Engineer: The target is alkaline proteinase inhibitor/outer membrane lipoprotein Omp19 domain-containing protein, from Pseudomonadota.

Target sequence: MPTDAWVGQWNGPEGTFLKVAGSHGTYDLTLSNLDGPRSFKGTADGDTIRFERDGKPQVLRATNGEGTGMKWLADKTECLVVAPGEGFCRE

Starting binder sequence: MEFLKKLDKESVKKFLTLMIEEVENSKDFDPEKIYKEYFKRLKKEHREIFGDKDKNAKKFLNKLYKKFMTSDKDELIEFLKELLKEVQ

This is the structural model for those sequences.
Amino acid sequence: MPTDAWVGQWNGPEGTFLKVAGSHGTYDLTLSNLDGPRSFKGTADGDTIRFERDGKPQVLRATNGEGTGMKWLADKTECLVVAPGEGFCRE
Amino acid sequence: MEFLKKLDKESVKKFLTLMIEEVENSKDFDPEKIYKEYFKRLKKEHREIFGDKDKNAKKFLNKLYKKFMTSDKDELIEFLKELLKEVQ
């Protein structure tokens, strides 16, 4: 599963983070934005992880820093993004 | 935005007015300086007005964060002014 490589912690600005746990296409996501940490169950779909937030489908994608839409992450190379402005990087 | 309706209307107006003034009066609106200087001030003023325990205030802060990270100066001002209209 390509998404098994995403297991670990990914950091955003202002102490925000995304933690990916699990394996083999089934994951526990801890998504900590400025409104606090929340947990979600994710399922692999090719090179993405799909989860539900507030009754709406969400897709976690790999991207570079520019792909997050967040100017403060533009120099990073290894990132995950949920939505524009909701990005988290390792590198 | 439903979380704004759950907040004290005058507090939201006060906060937005302060933010618009700070952004409009910036002589050097460098995106990096916004992150290091103005967002820190935004968080301080937000905490002073709303405290640090209100869930709706935290959702408001998170929305501002996302907009700050993705917008230039004019886009941010336009967004803040539209929010101020919605509260009135």

Analyst: All structures and outcomes here are computed rather than measured, so real binding may differ.

Engineer: Is the Y35I, F39N, K58R variant worth pursuing?

Analyst: No, it is predicted to bind far worse. In the starting design, our reference, helix 3 sets Y35 against target W72 and F39 against target E14 and L34, while K58 in helix 4 meets target D35. The variant has no reliable placement; losing both aromatic rings may remove needed nonpolar surface.

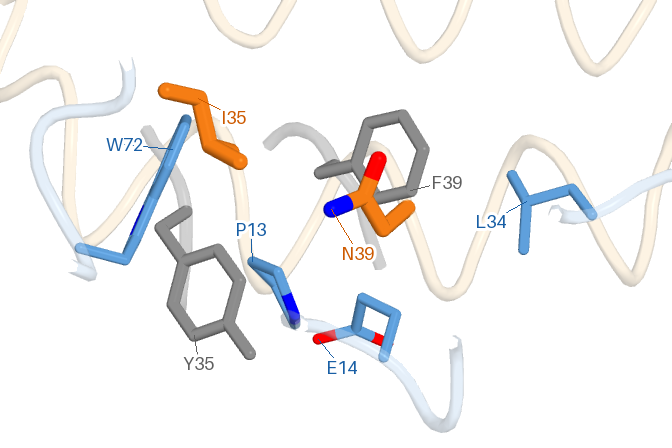
Y35I and F39N near target E14, L34 and W72, with old side chains gray, new ones orange and target residues blue. Throughout, dashed lines are the polar contacts of just the one model drawn; the discussion ignores those that don't recur across predictions.

Engineer: Does L61E, K66T, T70S outperform the reference?

Analyst: No, predicted binding falls far short, and the pose is uncertain. All three sit in helix 4. L61E puts charge against the target's nonpolar L34, K66T removes a salt bridge partner for target E86, and T70S trims a marginal contact. The first two seem likelier causes.

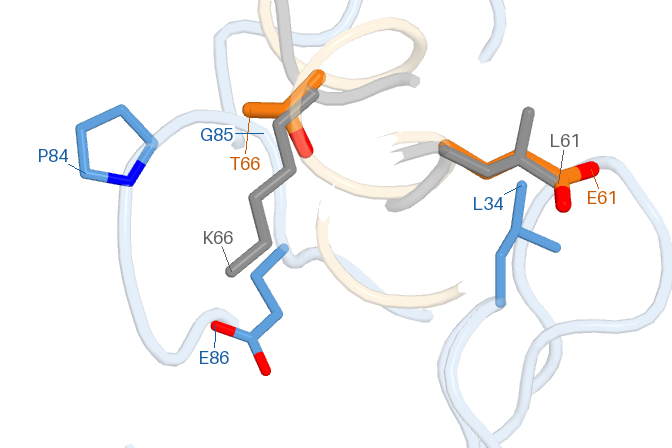
K66T and L61E laid onto the earlier pose, near target L34 and E86.

Engineer: Would T70V loosen the binder's grip?

Analyst: No, its predicted grip tightens, and it becomes the reference. Valine swaps threonine's hydroxyl for a methyl, still grazing target G69, P84 and G85 and now M70 too. Binder K66 gains contact with target G85, though binder M69 loses a backbone hydrogen bond. This fairly nonpolar patch probably prefers the methyl.

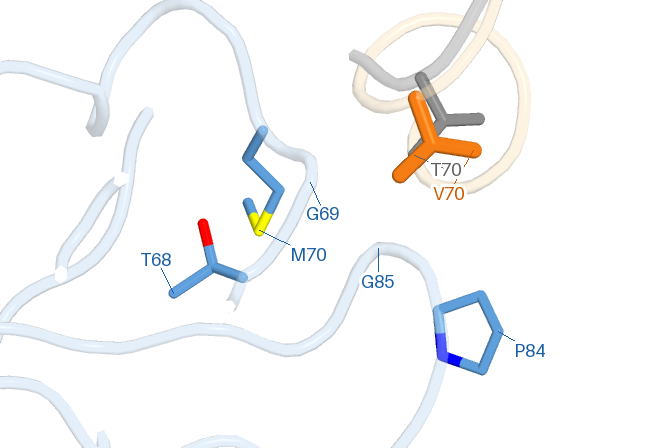
T70V beside target G69, M70, P84 and G85.

Engineer: Does adding Y35S, N62T, S71A make the binder less effective?

Analyst: No, more effective in the prediction, so all three carry forward. Where tyrosine lay against target K71 and W72, the small S35 hydrogen-bonds to W72, and binder F39 and F68 also reach that ring. In helix 4, T62 trades contact with target L34 for N33 and hydrogen-bonds to target D35. Loop residue A71 makes a backbone hydrogen bond to target K71. No single edit can take the credit.

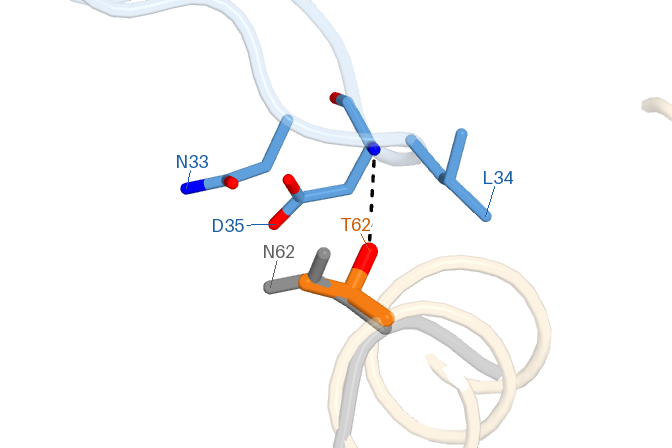
N62T beside target N33, L34 and D35.

Engineer: Is E32A worth pursuing?

Analyst: No, it is expected to bind worse. E32 in helix 3 rests against target W72, and alanine loses that contact. Glutamate's carbon stem probably helps cover the ring.

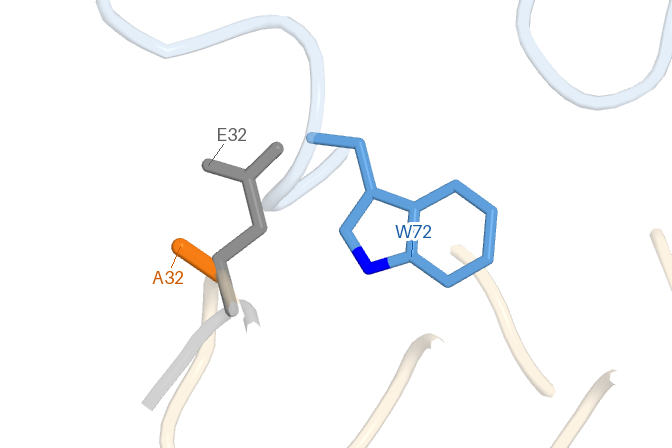
E32A beside target W72.

Engineer: Is it fair to say K36H outperforms the reference?

Analyst: No, it underperforms in the model. Histidine keeps lysine's contact from helix 3 to target W72, but binder E32 and F39 lose theirs, and the S35 hydrogen bond goes. In this setting, the stiffer side chain may unsettle its neighbours.

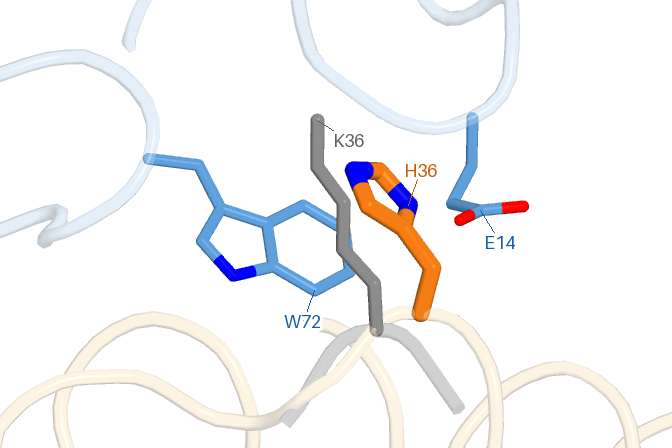
K36H near target E14 and W72.

Engineer: Would the M69A variant lose grip?

Analyst: Yes, its predicted grip loosens. M69 in helix 4 touches target P13, M70 and W72. Alanine keeps the last two and the backbone hydrogen bond to target K71, but misses P13, while binder V70 leaves target P84. Methionine's reach appears useful here.

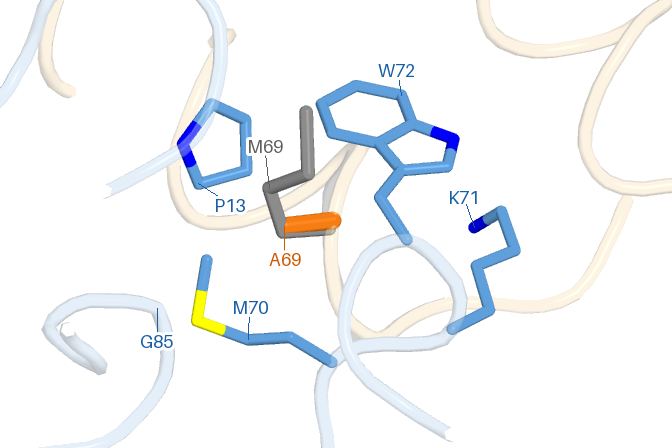
M69A among target P13, M70, K71 and W72.

Engineer: Does P31D, E32A, K36H render the binder less effective?

Analyst: Yes, far less, by prediction. Loop position 31 has no lasting contact either way. A32 touches target K71 and makes a backbone hydrogen bond to W72, and H36 hydrogen-bonds to target E14, but binder F68 leaves W72. These changes don't readily explain so large a drop.

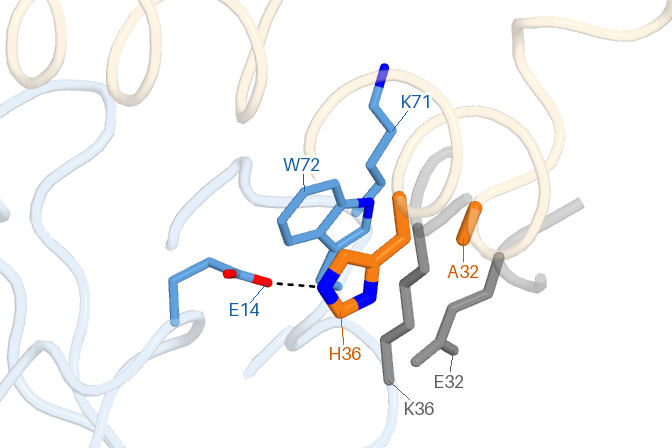
E32A and K36H near target E14, K71 and W72.

Engineer: Is E22F, K36H, M69A worth taking further?

Analyst: No, modelled binding is far worse. Position 22 in helix 2 stays off the interface. H36 gives up target W72 and only brushes E14, and A69 misses target P13. Binder Y65 loses P13 and its hydrogen bond to target T16, and F39 leaves target L34, suggesting wider disruption.

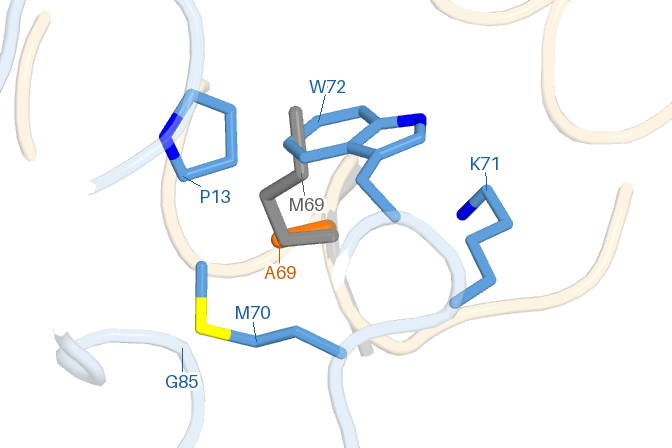
M69A near target P13, M70, K71 and W72.

Engineer: Does E22F alone outperform the reference?

Analyst: No, it is predicted to underperform. Neither side chain holds a contact with the target, yet binder E32 and F68 lose target W72. Replacing a charge with a bulky ring may shift the binder's helices, but the contacts don't reveal a cause.

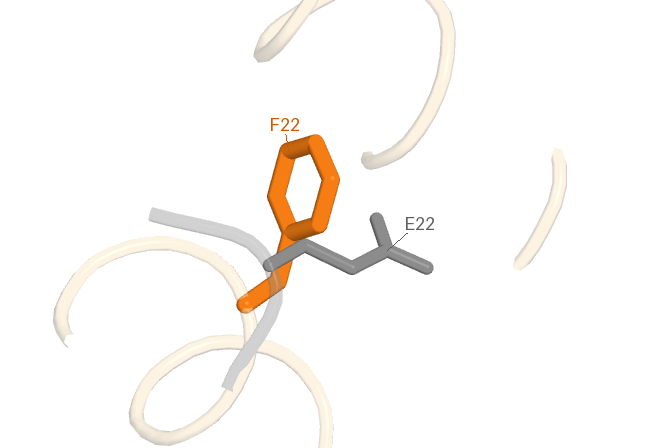
E22F, with no target residue close enough to draw.

Engineer: Would E32A, K36H, M69A together lose grip?

Analyst: No, the expected grip is about the same, so the reference stays. A32 moves from target W72 to K71, H36 adds a hydrogen bond to target E14, and A69 misses target P13. Binder K40 gains target E14, and Y65 gains target M70 and W72, perhaps compensating. Each edit hurts alone, so their effects don't simply add.

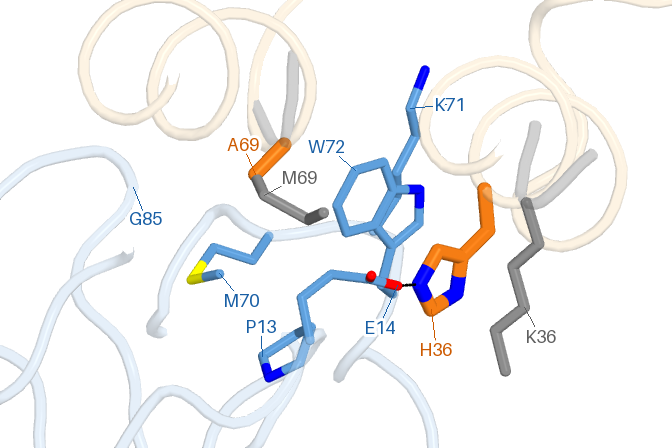
M69A and K36H near target P13, E14, M70 and W72.

Engineer: Does E32I, L61I, V70T make the binder less effective?

Analyst: Yes, far less in the model. I32 only skims target K71 and W72, while I61 keeps target L34. T70 weakens the contact with target P84, and binder T62 loses a hydrogen bond to target D35. Undoing the helpful valine probably contributes.

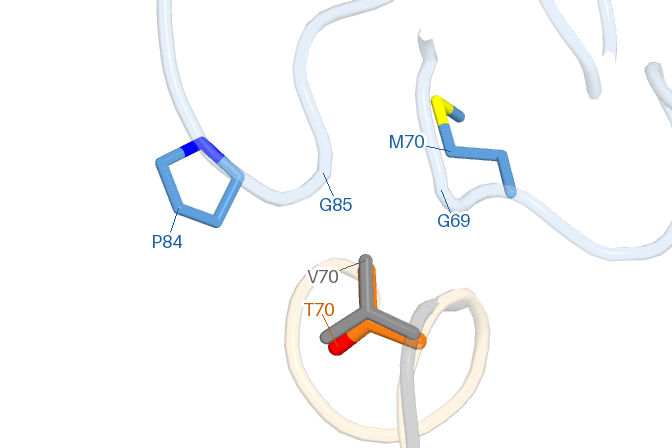
V70T beside target G69, M70, P84 and G85.

Engineer: Is S35K, K36E, K43Y worth pursuing?

Analyst: No, predicted binding is much worse. Along helix 3, K35 touches target W72 without serine's hydrogen bond, E36 loses that ring, and Y43 cannot replace the salt bridge to target E14. Moving positive charge away from this acidic residue is a plausible cost.

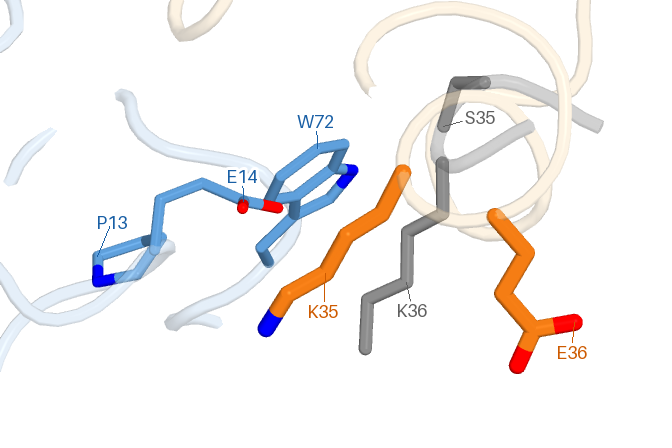
S35K and K36E near target E14 and W72, with the old binder laid onto the new pose.

Engineer: Does E32D, L61F, F68R beat the reference?

Analyst: No, it is expected to fall far behind. The shorter D32 hardly reaches target W72, while F61 keeps target L34. In helix 4, R68 abandons phenylalanine's contacts with target K71 and W72 for a salt bridge to E14, which binder K43 loses. The apparent trade is one bridge for another, with less cover for W72.

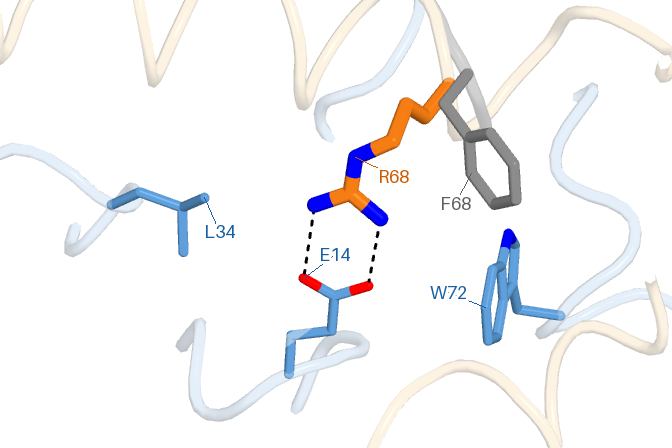
F68R near target E14, L34 and W72.

Engineer: Would S35A, K36F, F39L loosen the grip?

Analyst: Yes, greatly, by prediction. A35 lacks the hydroxyl that bonds to target W72, and F36 loses that ring. L39 retains target E14 but reaches neither L34 nor W72. Leucine may be too small to span them, though the other edits could matter as much.

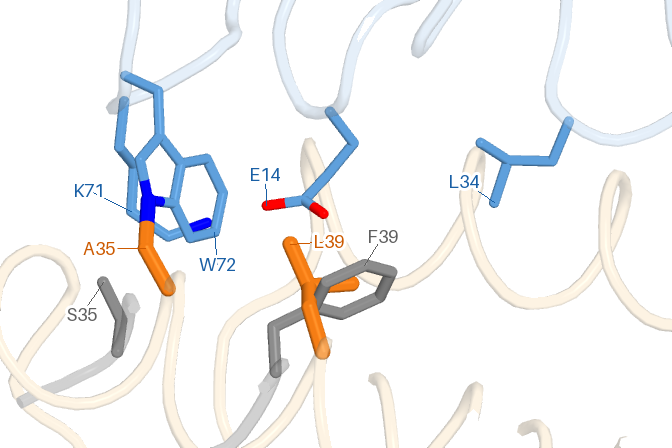
F39L and S35A near target E14, L34 and W72.

Engineer: Does F29Q render the binder less effective?

Analyst: Yes, predicted binding weakens. F29, in the loop before helix 3, just grazes target K71, and glutamine loses even that. Binder E32 and F68 also leave target W72, so the ring may brace the binder from behind.

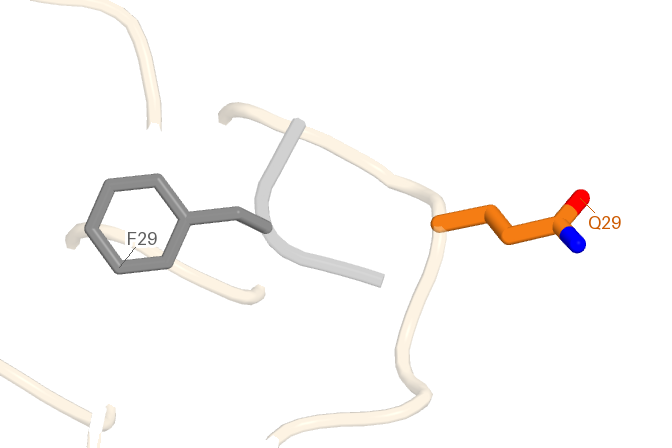
F29Q with the old binder laid onto the new pose and no target residue close enough to draw.

Engineer: Is S11D, S35F, K36R worth pursuing?

Analyst: No, it is predicted to bind far worse. Position 11 in helix 2 stays clear of the target. F35 touches target E14 and W72 but cannot form serine's hydrogen bond, and R36 loses W72. So does binder F39, possibly crowded out by the new ring.

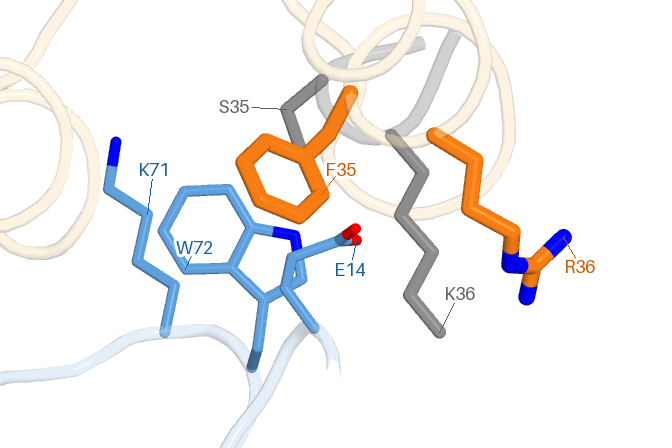
S35F and K36R near target E14, K71 and W72.

Engineer: Does P31D, K36H, K55I outperform the reference?

Analyst: Yes, in the prediction, and it becomes the new reference. D31 remains out of contact, H36 keeps target W72, and I55 in helix 4 brushes target D35, which lysine did not. Binder K43 adds contact with target E14, and F68 with target K71. Since K36H hurts alone, the gain seems to depend on its companions, but the contacts don't settle how.

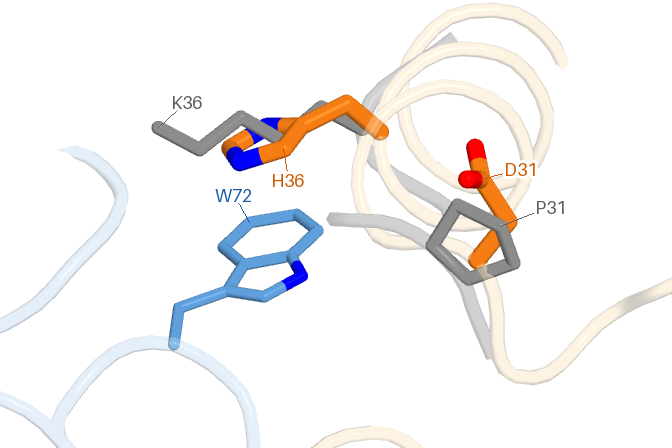
K36H and P31D near target W72.

Engineer: Would K43A, I55F, K59Y lose grip?

Analyst: Yes, the modelled grip loosens sharply. A43 forfeits the salt bridge to target E14. In helix 4, F55 loses target D35, and Y59 only skims it where lysine sat against it. Binder T62 also loses hydrogen bonds to target L34 and D35. Removing lysines beside two acidic residues probably hurts.

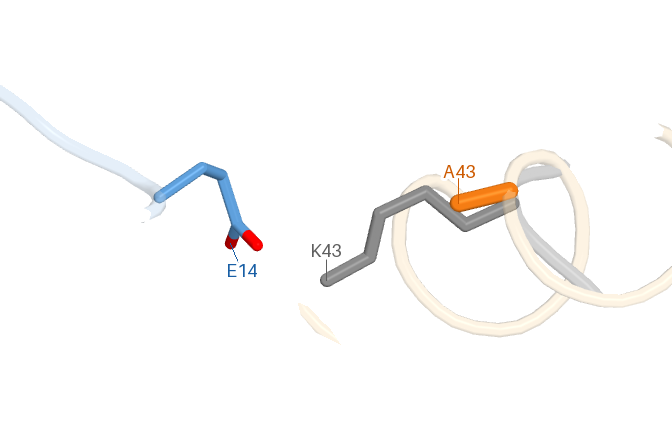
K43A beside target E14.

Engineer: Which design is best overall, and what does this target want?

Analyst: The best carries P31D, Y35S, K36H, K55I, N62T, T70V and S71A. It has a confidently modelled interface and is predicted to bind far better than the start.

Final binder sequence: MEFLKKLDKESVKKFLTLMIEEVENSKDFDDEKISHEYFKRLKKEHREIFGDKDINAKKFLTKLYKKFMVADKDELIEFLKELLKEVQ

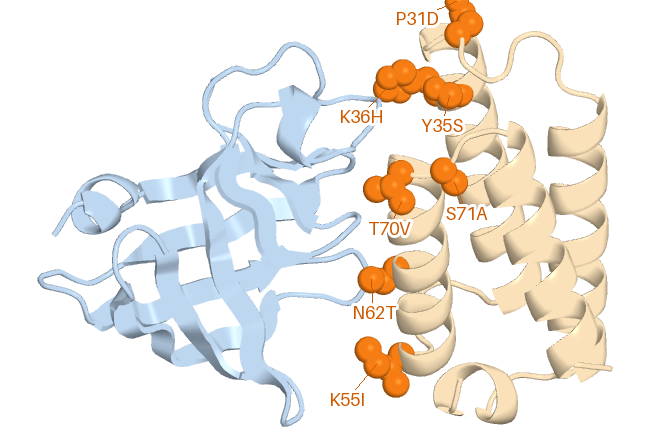
The final complex, with the target pale blue, the binder pale orange and changed side chains as orange spheres.

Analyst: The predictions favor surrounding target W72 from helices 3 and 4, using the stem of E32, a small hydrogen-bonding S35, aromatic F39 and F68, and a long nonpolar M69. Histidine at 36 works only in some combinations.

Along helix 4, they favor nonpolar L61 against target L34, hydrogen-bonding T62 at target L34 and D35, and valine at 70 by target P84. Y65, never edited, touches target P13 and hydrogen-bonds to T16, while the binder's backbone at 68, 69 and 71 bonds to target K71. Lysines face the target's acids: K43 at E14, K58 and K59 at D35, and K66 at E86.

They disfavor removing those lysines, replacing F39 or F68, or putting bulk back at 35, though that evidence comes from combined edits. Single edits warn against shortening E32 or M69 alone, and against a ring at 22 or glutamine at 29, even though those two positions have little or no contact with the target.